The target is an aminoglycoside phosphotransferase from Plantactinospora.

Target sequence: MSLVERRGDVVRRRTGFWSPPVHALLSHLETVGFDRSPRLLGVDGQGRELLSYLPGEVPRAWRWVGDDRALVEAARLLRRYHDAVAGTTLRTLPGWDPFLQEPPELRGDPEAEVVCHNDFAVYNCVFVDGLPQAMIDFDGAAPGSRGWDLAWTAFSFVPLNPDVPVPDRPRRLRLICDAYGLTDRSRLVDLIEARLERLRDGIRSLAGTDAPQGDTPPSHLAYCERSLRLVRRLRPALESALR

Starting binder: MSLISAFLRAANKITNNSDNIEFVKAKISRMYRIVRQHLKIERVANNDDNDDDEDELERLYEEILERIDERSERR

Backbone model:
């Protein structure tokens, strides 16, 4: 939580229209004994949520990418989270933020859905001794498939962006799927592309139709395009690794 | 154009084109979340600890919400 204030054992964060269902989610996680997420302690007089502090480090960079154990533990953490929210009525609550939610044309059986974190990535992971310990920032949570959620985690942790060099990305994608216990892997590369396309389209919607081409820094849109090119180039190898 | 400049332009357009306070706030909050996510992604991807853009976004968003609330209170 790079932009939030910590005061002792309490983290203060902005609320929004997404906060009622997210607060219900956090309360549910506490009730069922999932202890790898913040607890909701209250809301202050300025409308900020008060969350428990999770000891550890939220890294500024993917520093432990060379350690397969970090990848495996991220996958296991996501699986434990999904299992803690599977089969609950949380998915029927109103008010979830649809921005990161799996689009309707990709969603399958509603009864198989979880509440996706939707943004479980290196920058939302608390590390202890170089291993994933907890997840933070549930603002984008919404109902969807396990595969939709894993697609973003895989993009971040493998990683599937070219700016973080790593050998043998297909092997690492298989490893995260094995550690998560994903059985039907047939749509995962499509879902990764869909996550990246949605990110790109979100940036485009901000610029509007008349943004000057030469005046716009290329970094944000170029990042999405570089990542899509990498995934598309690697697709045969990624799909082969997942068979 | 920077993501923060794009956010400001879009937020001002929505604010100027609607008197519906809840609609305006909801749209601006969504745009804020888009930009916030991309800034986090870029920071990790570039292996940099540049928080200046994220802090600027937060400050700008607060100022926009305050301006909208002040306009509503003067009615």
């Amino acid at each position: 939580m790079s932009l939030v204030e910590r005061r002792g054992d309490v983290v203060r964060r902005r609320t929004g229209f997404w906060s009622p269902p997210v607060h219900a989610l956090l309360s549910h996680l506490e009730t069922v004994g999932f202890d790898r997420s913040p607890r909701l302690l209250g809301v202050d007089g300025q409308g900020r949520e008060l969350l428990s502090y999770l000891p550890g480090e939220v890294p500024r960079a993917w520093r432990w990418v060379g350690d397969d154990r970090a990848l495996v533990e991220a996958a296991r953490l996501l699986r434990r989270y999904h299992d803690a929210v599977a089969g609950t009525t949380l998915r029927t609550l109103p008010g979830w933020d649809p921005f990161l939610q799996e689009p309707p044309e990709l969603r399958g059986d509603p009864e198989a859905e979880v509440v996706c974190h939707n943004d479980f990535a290196v920058y939302n992971c608390v590390f202890v001794d170089g291993l994933p310990q907890a997840m933070i920032d549930f603002d984008g949570a919404a109902p969807g498939s396990r595969g939709w959620d894993l697609a973003w985690t895989a993009f971040s942790f493998v990683p599937l962006n070219p700016d973080v060099p790593v050998p043998d990305r297909p092997r690492r994608l298989r490893l995260i799927c094995d550690a998560y216990g994903l059985t039907d892997r047939s749509r995962l590369v499509d879902l990764i592309e869909a996550r990246l396309e949605r990110l790109r389209d979100g940036i485009r919607s901000l610029a509007g139709t008349d943004a000057p081409q030469g005046d716009t820094p290329p970094s944000h849109l170029a990042y999405c395009e570089r990542s899509l090119r990498l995934v598309r180039r690697l697709r045969p190898a990624l799909e082969s690794a997942l068979r | 154009m920077s993501l923060i400049s794009a956010f400001l332009r879009a937020a001002n357009k929505i604010t100027n084109n609607s008197d519906n306070i809840e609609f305006v706030k909801a749209k601006i909050s969504r745009m804020y979340r888009i930009v916030r996510q991309h800034l986090k992604i870029e920071r990790v991807a570039n292996n940099d600890d540049n928080d200046d853009d994220e802090d600027e976004l937060e400050r700008l968003y607060e100022e926009i919400l305050e301006r909208i609330d002040e306009r509503s209170e003067r009615r």

All structures and binding outcomes here were computed rather than measured.

## Round 1: Arg30 and Arg33

Binder helix 2 received glutamine in place of Arg30, which touched target Phe99, and glutamate in place of Arg33, which salt-bridged target Asp97. The mutant was classed as affinity-reducing in the prediction and dropped.

Gln30 kept its contact, but Glu33 put a negative charge beside target Asp97, a likely source of repulsion.

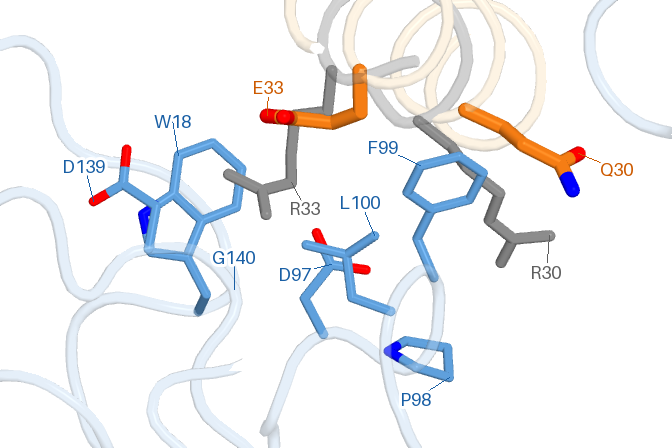
Glutamate in place of Arg33 and glutamine in place of Arg30 near target Asp97 and Phe99, with old side chains gray, new ones orange and target residues blue. Only one of the repeated predictions is pictured each time, with dashes for its possible hydrogen bonds; the text counts only contacts that most of the models share.

## Round 2: Ile34 and Gln37

Helix 2 took phenylalanine in place of Ile34, which touched target Phe99 and Gly202, and methionine in place of Gln37, which hydrogen-bonded to target Asp119. Applied to the starting design, the pair was predicted to favor binding and was kept.

Phe34 additionally reached target Leu199 and Ile203, while Met37 met target Leu100, Trp152 and Leu199. Covering this hydrophobic patch probably outweighed the lost hydrogen bond.

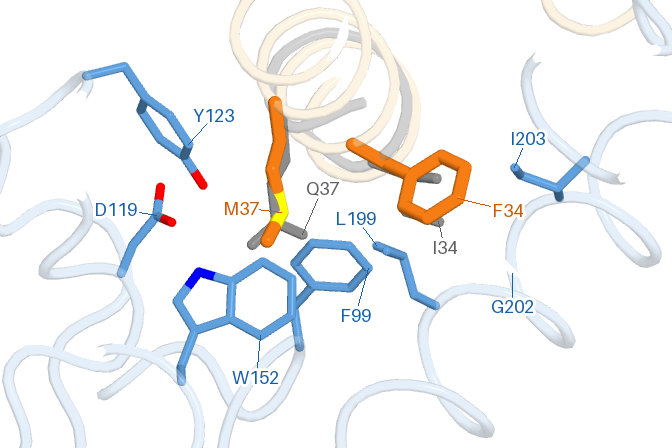
Methionine in place of Gln37 and phenylalanine in place of Ile34, near target Phe99, Trp152 and Leu199.

## Round 3: Three arginines and a valine

The mutations were leucine in place of Arg9, phenylalanine in place of Val35, histidine in place of Arg36 and isoleucine in place of Arg43. Arg9 had salt-bridged target Asp215, and Arg36 target Asp137 and Asp139. Val35 had grazed target Leu206, and Arg43 had hydrogen-bonded to target Arg60. In silico, affinity declined relative to the best design so far.

Leu9 and His36 found no lasting partners, so the missing salt bridges plausibly hurt.

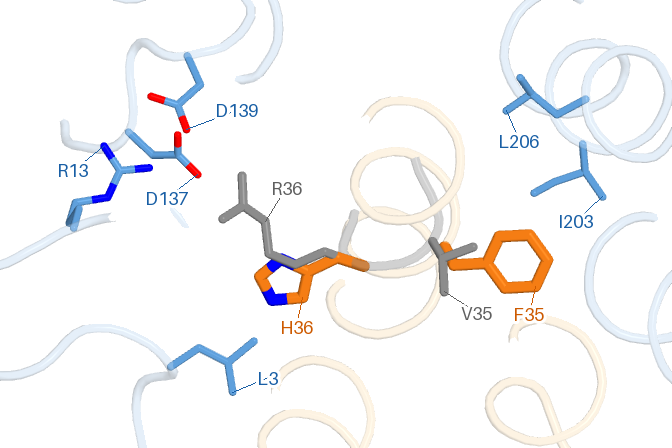
Histidine in place of Arg36 and phenylalanine in place of Val35, near target Asp137, Asp139 and Ile203.

## Round 4: Across all three helices

This round put phenylalanine in place of Leu3, valine in place of Phe7, tyrosine in place of Arg43 and glutamine in place of Glu54. Binder Leu3 had rested on target Leu206 and His220, and Arg43 on target Arg60; the others touched little. Introducing these mutations sharply decreased predicted affinity.

Phe3 missed target Leu206, and binder Asp49 lost its hydrogen bond to target Arg60. Either loss may have contributed.

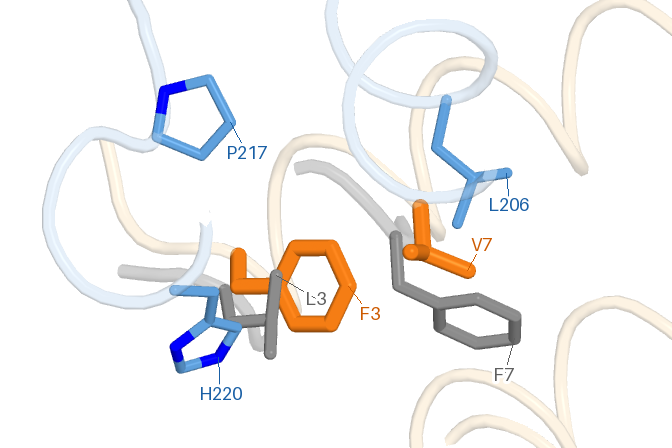
Phenylalanine in place of Leu3 and valine in place of Phe7, near target Leu206 and His220.

## Round 5: Helix 2 and its following loop

The binder took glutamate in place of His38, isoleucine in place of Lys40, aspartate in place of Glu42 and glutamate in place of Asp48. His38 had touched target Leu199, Ile203 and His220. Lys40 had salt-bridged target Asp137, Glu42 had hydrogen-bonded to target His220, and Asp48 was peripheral. The prediction classed this mutant as affinity-reducing.

The salt bridge and hydrogen bond vanished, and Glu38 retained only target Ile203, probably a poor neighbor for a charge.

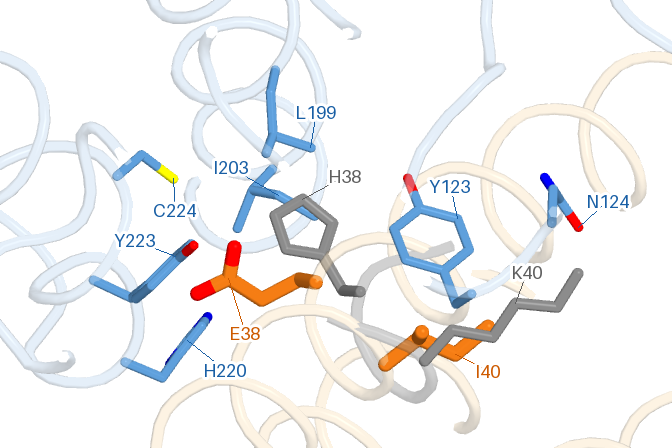
Glutamate in place of His38 and isoleucine in place of Lys40, near target Tyr123 and Ile203.

## Round 6: Arg33 and Glu42

Helix 2 received leucine in place of both Arg33, which contacted target Trp18 and Asp97, and Glu42, the partner of target His220. Applied to the best design so far, the pair strongly favored predicted binding and was carried forward.

Leu33 nestled against target Phe17 and Trp18, and Leu42 against target Ser219, His220 and Tyr223. These aromatic surfaces seemed to suit nonpolar partners, though neither leucine was tested alone.

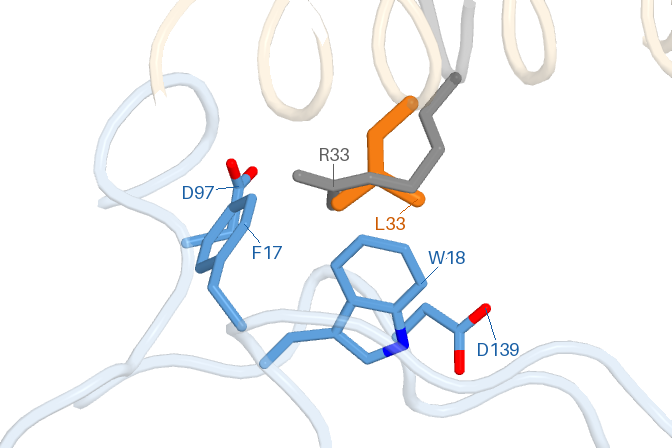
Leucine in place of Arg33, near target Phe17, Trp18 and Asp97.

## Round 7: Met37 and Asp48

Next came asparagine in place of Met37, which lay against target Leu100, Asp119, Trp152 and Leu199, and glutamate in place of the peripheral Asp48. Computed affinity fell below that of the best design so far.

Asn37 only brushed target Leu100 and Asp119, while Glu48 changed little. Asparagine was probably too short and polar for this pocket.

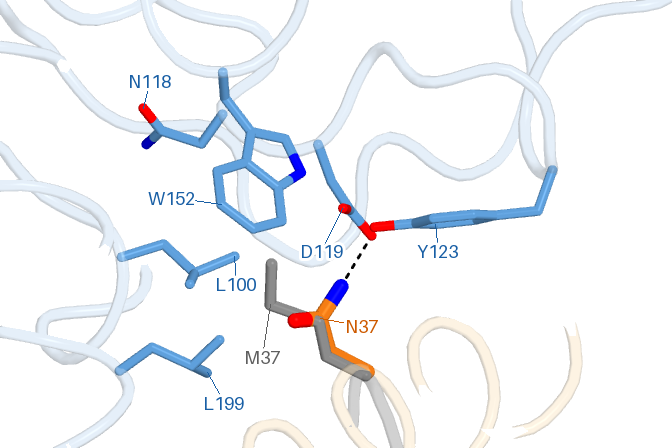
Asparagine in place of Met37, near target Leu100, Trp152 and Leu199.

## Round 8: Met1 and Ile41

The binder took tyrosine in place of Met1, which contacted target Asp215 and Thr216, and histidine in place of Ile41, which touched target Tyr123, Trp152 and Tyr223. Introducing them decreased modelled affinity.

His41 hydrogen-bonded to target Tyr123 but lost Tyr223, and binder Met37 left target Trp152 and Leu199. The rigid ring may have disturbed neighboring packing.

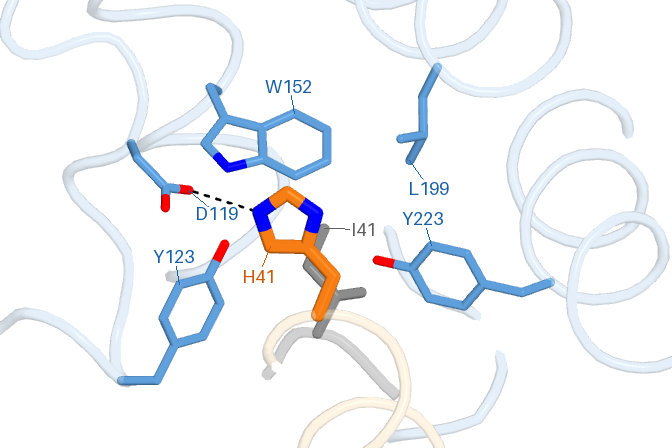
Histidine in place of Ile41, near target Tyr123, Trp152 and Tyr223.

## Round 9: Leu3 and Glu62

Helix 1 received histidine in place of Leu3, which touched target Leu206, Pro218 and His220. Helix 3 received phenylalanine in place of Glu62, which salt-bridged target Arg14. The mutant was predicted to be strongly affinity-reducing.

His3 hydrogen-bonded to target His220 but left Leu206, and Phe62 could only lean on target Arg14. One hydrogen bond apparently could not replace the lost packing and charge pairing.

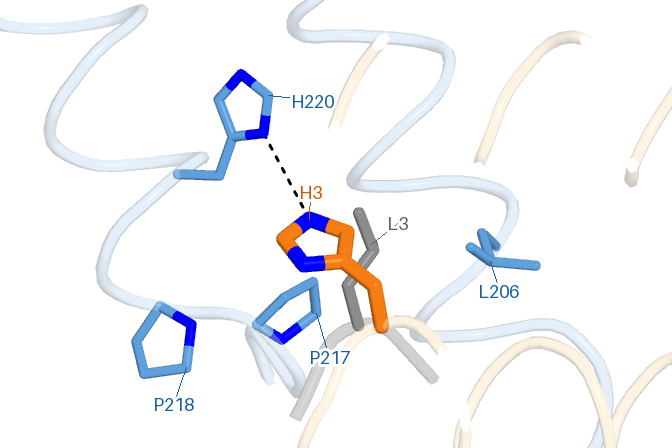
Histidine in place of Leu3, near target Leu206 and His220.

## Round 10: Along helix 2

The mutations were tyrosine in place of Ala26, glutamate in place of Ser29, leucine in place of Arg30 and methionine in place of His38. The first three sites bordered target Phe17; His38 touched target Leu199, Ile203 and His220. Applied together, they favored predicted binding, and all were kept.

Tyr26 settled on target Phe17, whose backbone hydrogen-bonded to binder Glu29. Leu30 and Met38 kept their predecessors' contacts. A closer fit around target Phe17 may have helped, but no mutation was isolated.

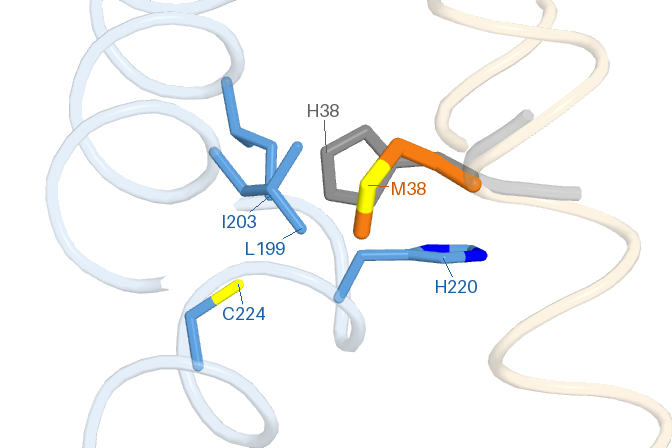
Methionine in place of His38, near target Leu199, Ile203 and His220.

## Round 11: Phe7 and Leu33

This round put leucine in place of Phe7, which grazed target Leu206, and phenylalanine in place of Leu33, which touched target Phe17, Trp18 and Asp139. In silico, affinity declined from the best design so far.

Phe33 reached target Leu100 and Gly140 but left Phe17, and binder Met37 lost target Trp152 and Leu199. The larger ring possibly crowded its neighbor.

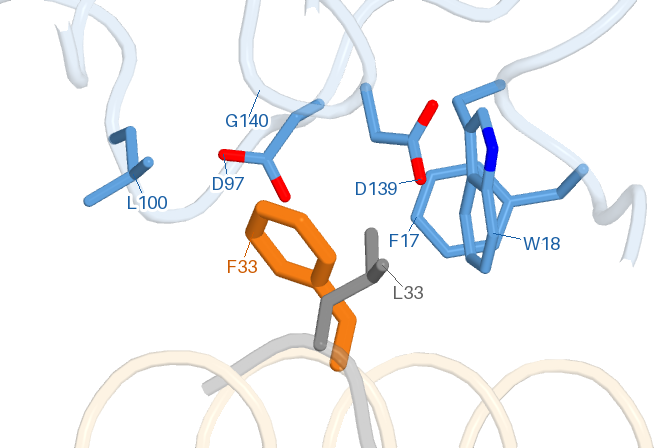
Phenylalanine in place of Leu33, near target Phe17, Trp18 and Leu100.

## Round 12: Ala10, Leu30, Leu33 and Glu54

The binder took proline in place of Ala10, phenylalanine in place of Leu30, isoleucine in place of Leu33 and tryptophan in place of Glu54. Both leucines had touched target Phe17; the others made little or no contact. Introducing the set greatly decreased predicted affinity.

Phe30 left target Phe17, and binder Leu3 lost target Leu206 and Pro218. Proline, which lacks a backbone hydrogen-bond donor, may have distorted helix 1.

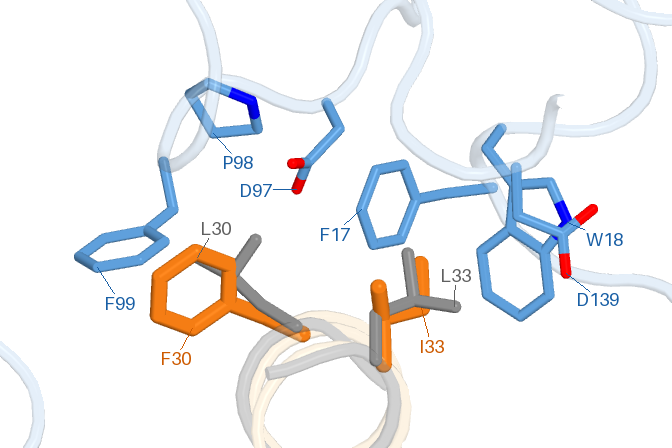
Isoleucine in place of Leu33 and phenylalanine in place of Leu30, near target Phe17 and Phe99.

## Round 13: Ala6 and Lys40

Next came tyrosine in place of Ala6, which sat against target Leu206, and valine in place of Lys40, which bonded to target Asn124 and Asp137. The computed classification was strongly affinity-reducing.

The variant could not be placed reliably on the target, so contacts could not explain the result.

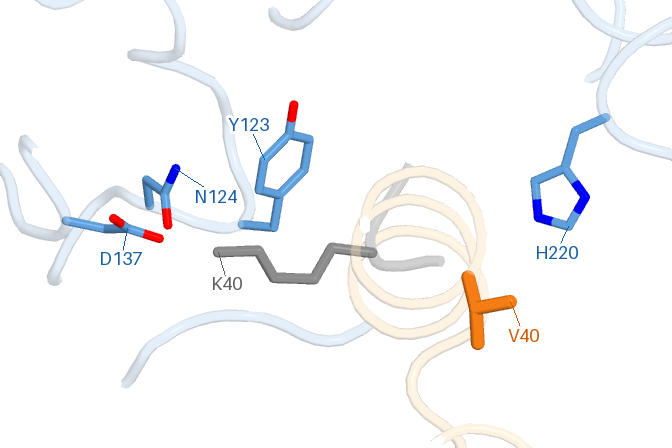
Valine in place of Lys40, overlaid on the earlier design's pose near target Asn124 and Asp137.

## Round 14: Ile14 and Lys27

The mutations were valine in place of Ile14 in helix 1 and alanine in place of Lys27 in helix 2, neither in sustained contact with the target. Applied to the best design so far, they were predicted to be binding-neutral and were not kept.

The new residues also stayed clear of the target, which likely explained the indifference.

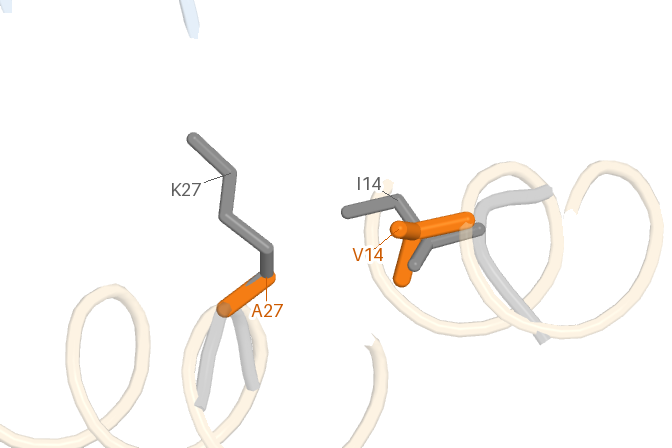
Valine in place of Ile14 and alanine in place of Lys27, with no target residue close enough to draw.

## Round 15: Helices 2 and 3

This round put glutamine in place of Leu33, lysine in place of both Arg36 and Met38, and asparagine in place of the peripheral Asp55. Leu33 and Met38 had covered hydrophobic patches, while Arg36 paired with target Asp137 and Asp139. In silico, affinity fell far below the best design so far.

Lys36 preserved the salt bridges, but Gln33 lost target Phe17 and Lys38 brought charge against target Leu199 and Ile203. Burying polar groups there was probably costly.

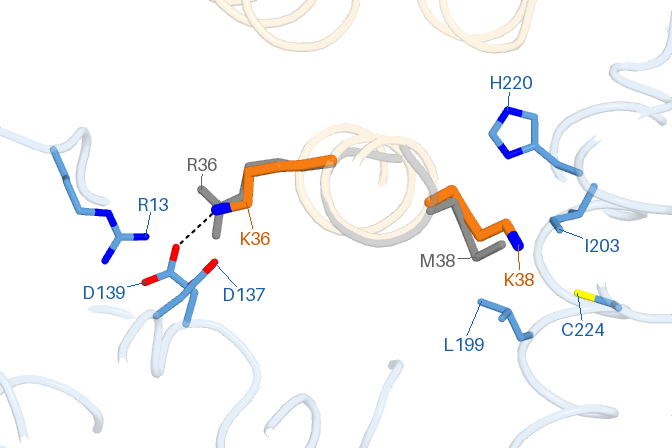
Lysine in place of Met38 and Arg36, near target Asp137, Asp139, Leu199 and Ile203.

## Round 16: Ile41 and Val44

Helix 2 received glutamate in place of Ile41, which touched target Tyr123, Trp152 and Tyr223, and leucine in place of Val44, which touched target Tyr123. Introducing them left predicted affinity about unchanged, and neither was kept.

Glu41 retained those aromatic neighbors and hydrogen-bonded to target Tyr223, while Leu44 added target Ala61, Trp62 and Val122. These gains may have offset the cost of burying a charge.

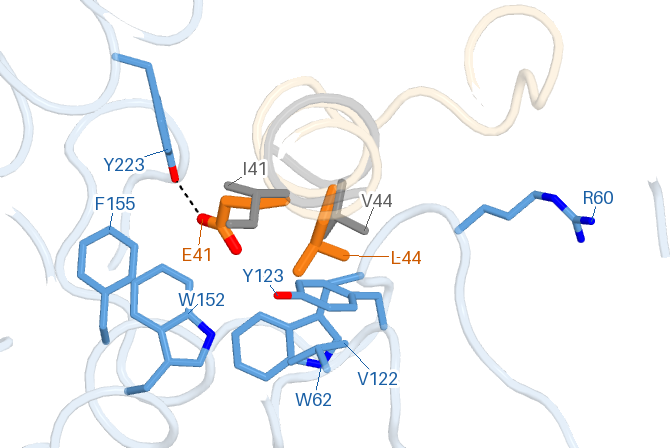
Leucine in place of Val44 and glutamate in place of Ile41, near target Trp62, Tyr123 and Tyr223.

## What this target wants

The best design combined the mutations of rounds 2, 6 and 10 and was predicted to bind far better than the start, with a confidently modelled interface.

Final binder: MSLISAFLRAANKITNNSDNIEFVKYKIELMYLFVRMMLKILRVANNDDNDDDEDELERLYEEILERIDERSERR

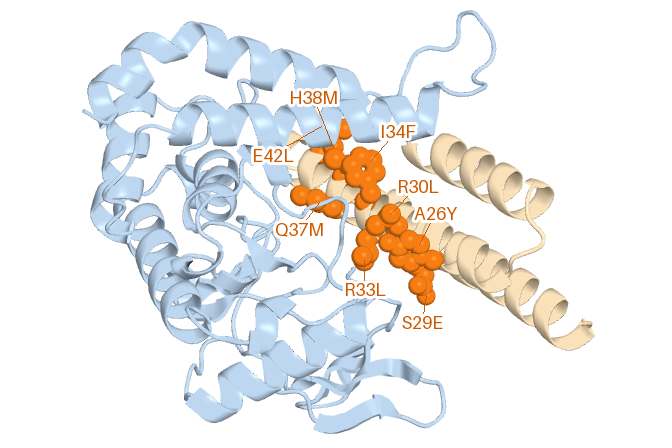
The final complex, with the target pale blue, the binder pale orange and side chains that differ from the start as orange spheres.

The predictions favor a largely nonpolar face on binder helix 2. Phe34, Met37 and Met38 cover the patch around target Leu199, Leu33 fits against target Phe17 and Trp18, and Ile41 and Leu42 meet target Tyr223. Binder Tyr26, Glu29 and Leu30 surround target Phe17, while Leu3 and Ala6 in helix 1 rest on target Leu206.

They also favor positive charges at binder positions 36 and 40, facing the acidic patch of target Asp137 and Asp139, and an acidic residue at 62, facing target Arg14.

Because mutations always came in groups, individual preferences remain inferences. Still, the predictions argue against charge at binder position 38, a short polar residue at 37, polar or aromatic residues at 33, rings at 3 or 41, and proline within helix 1.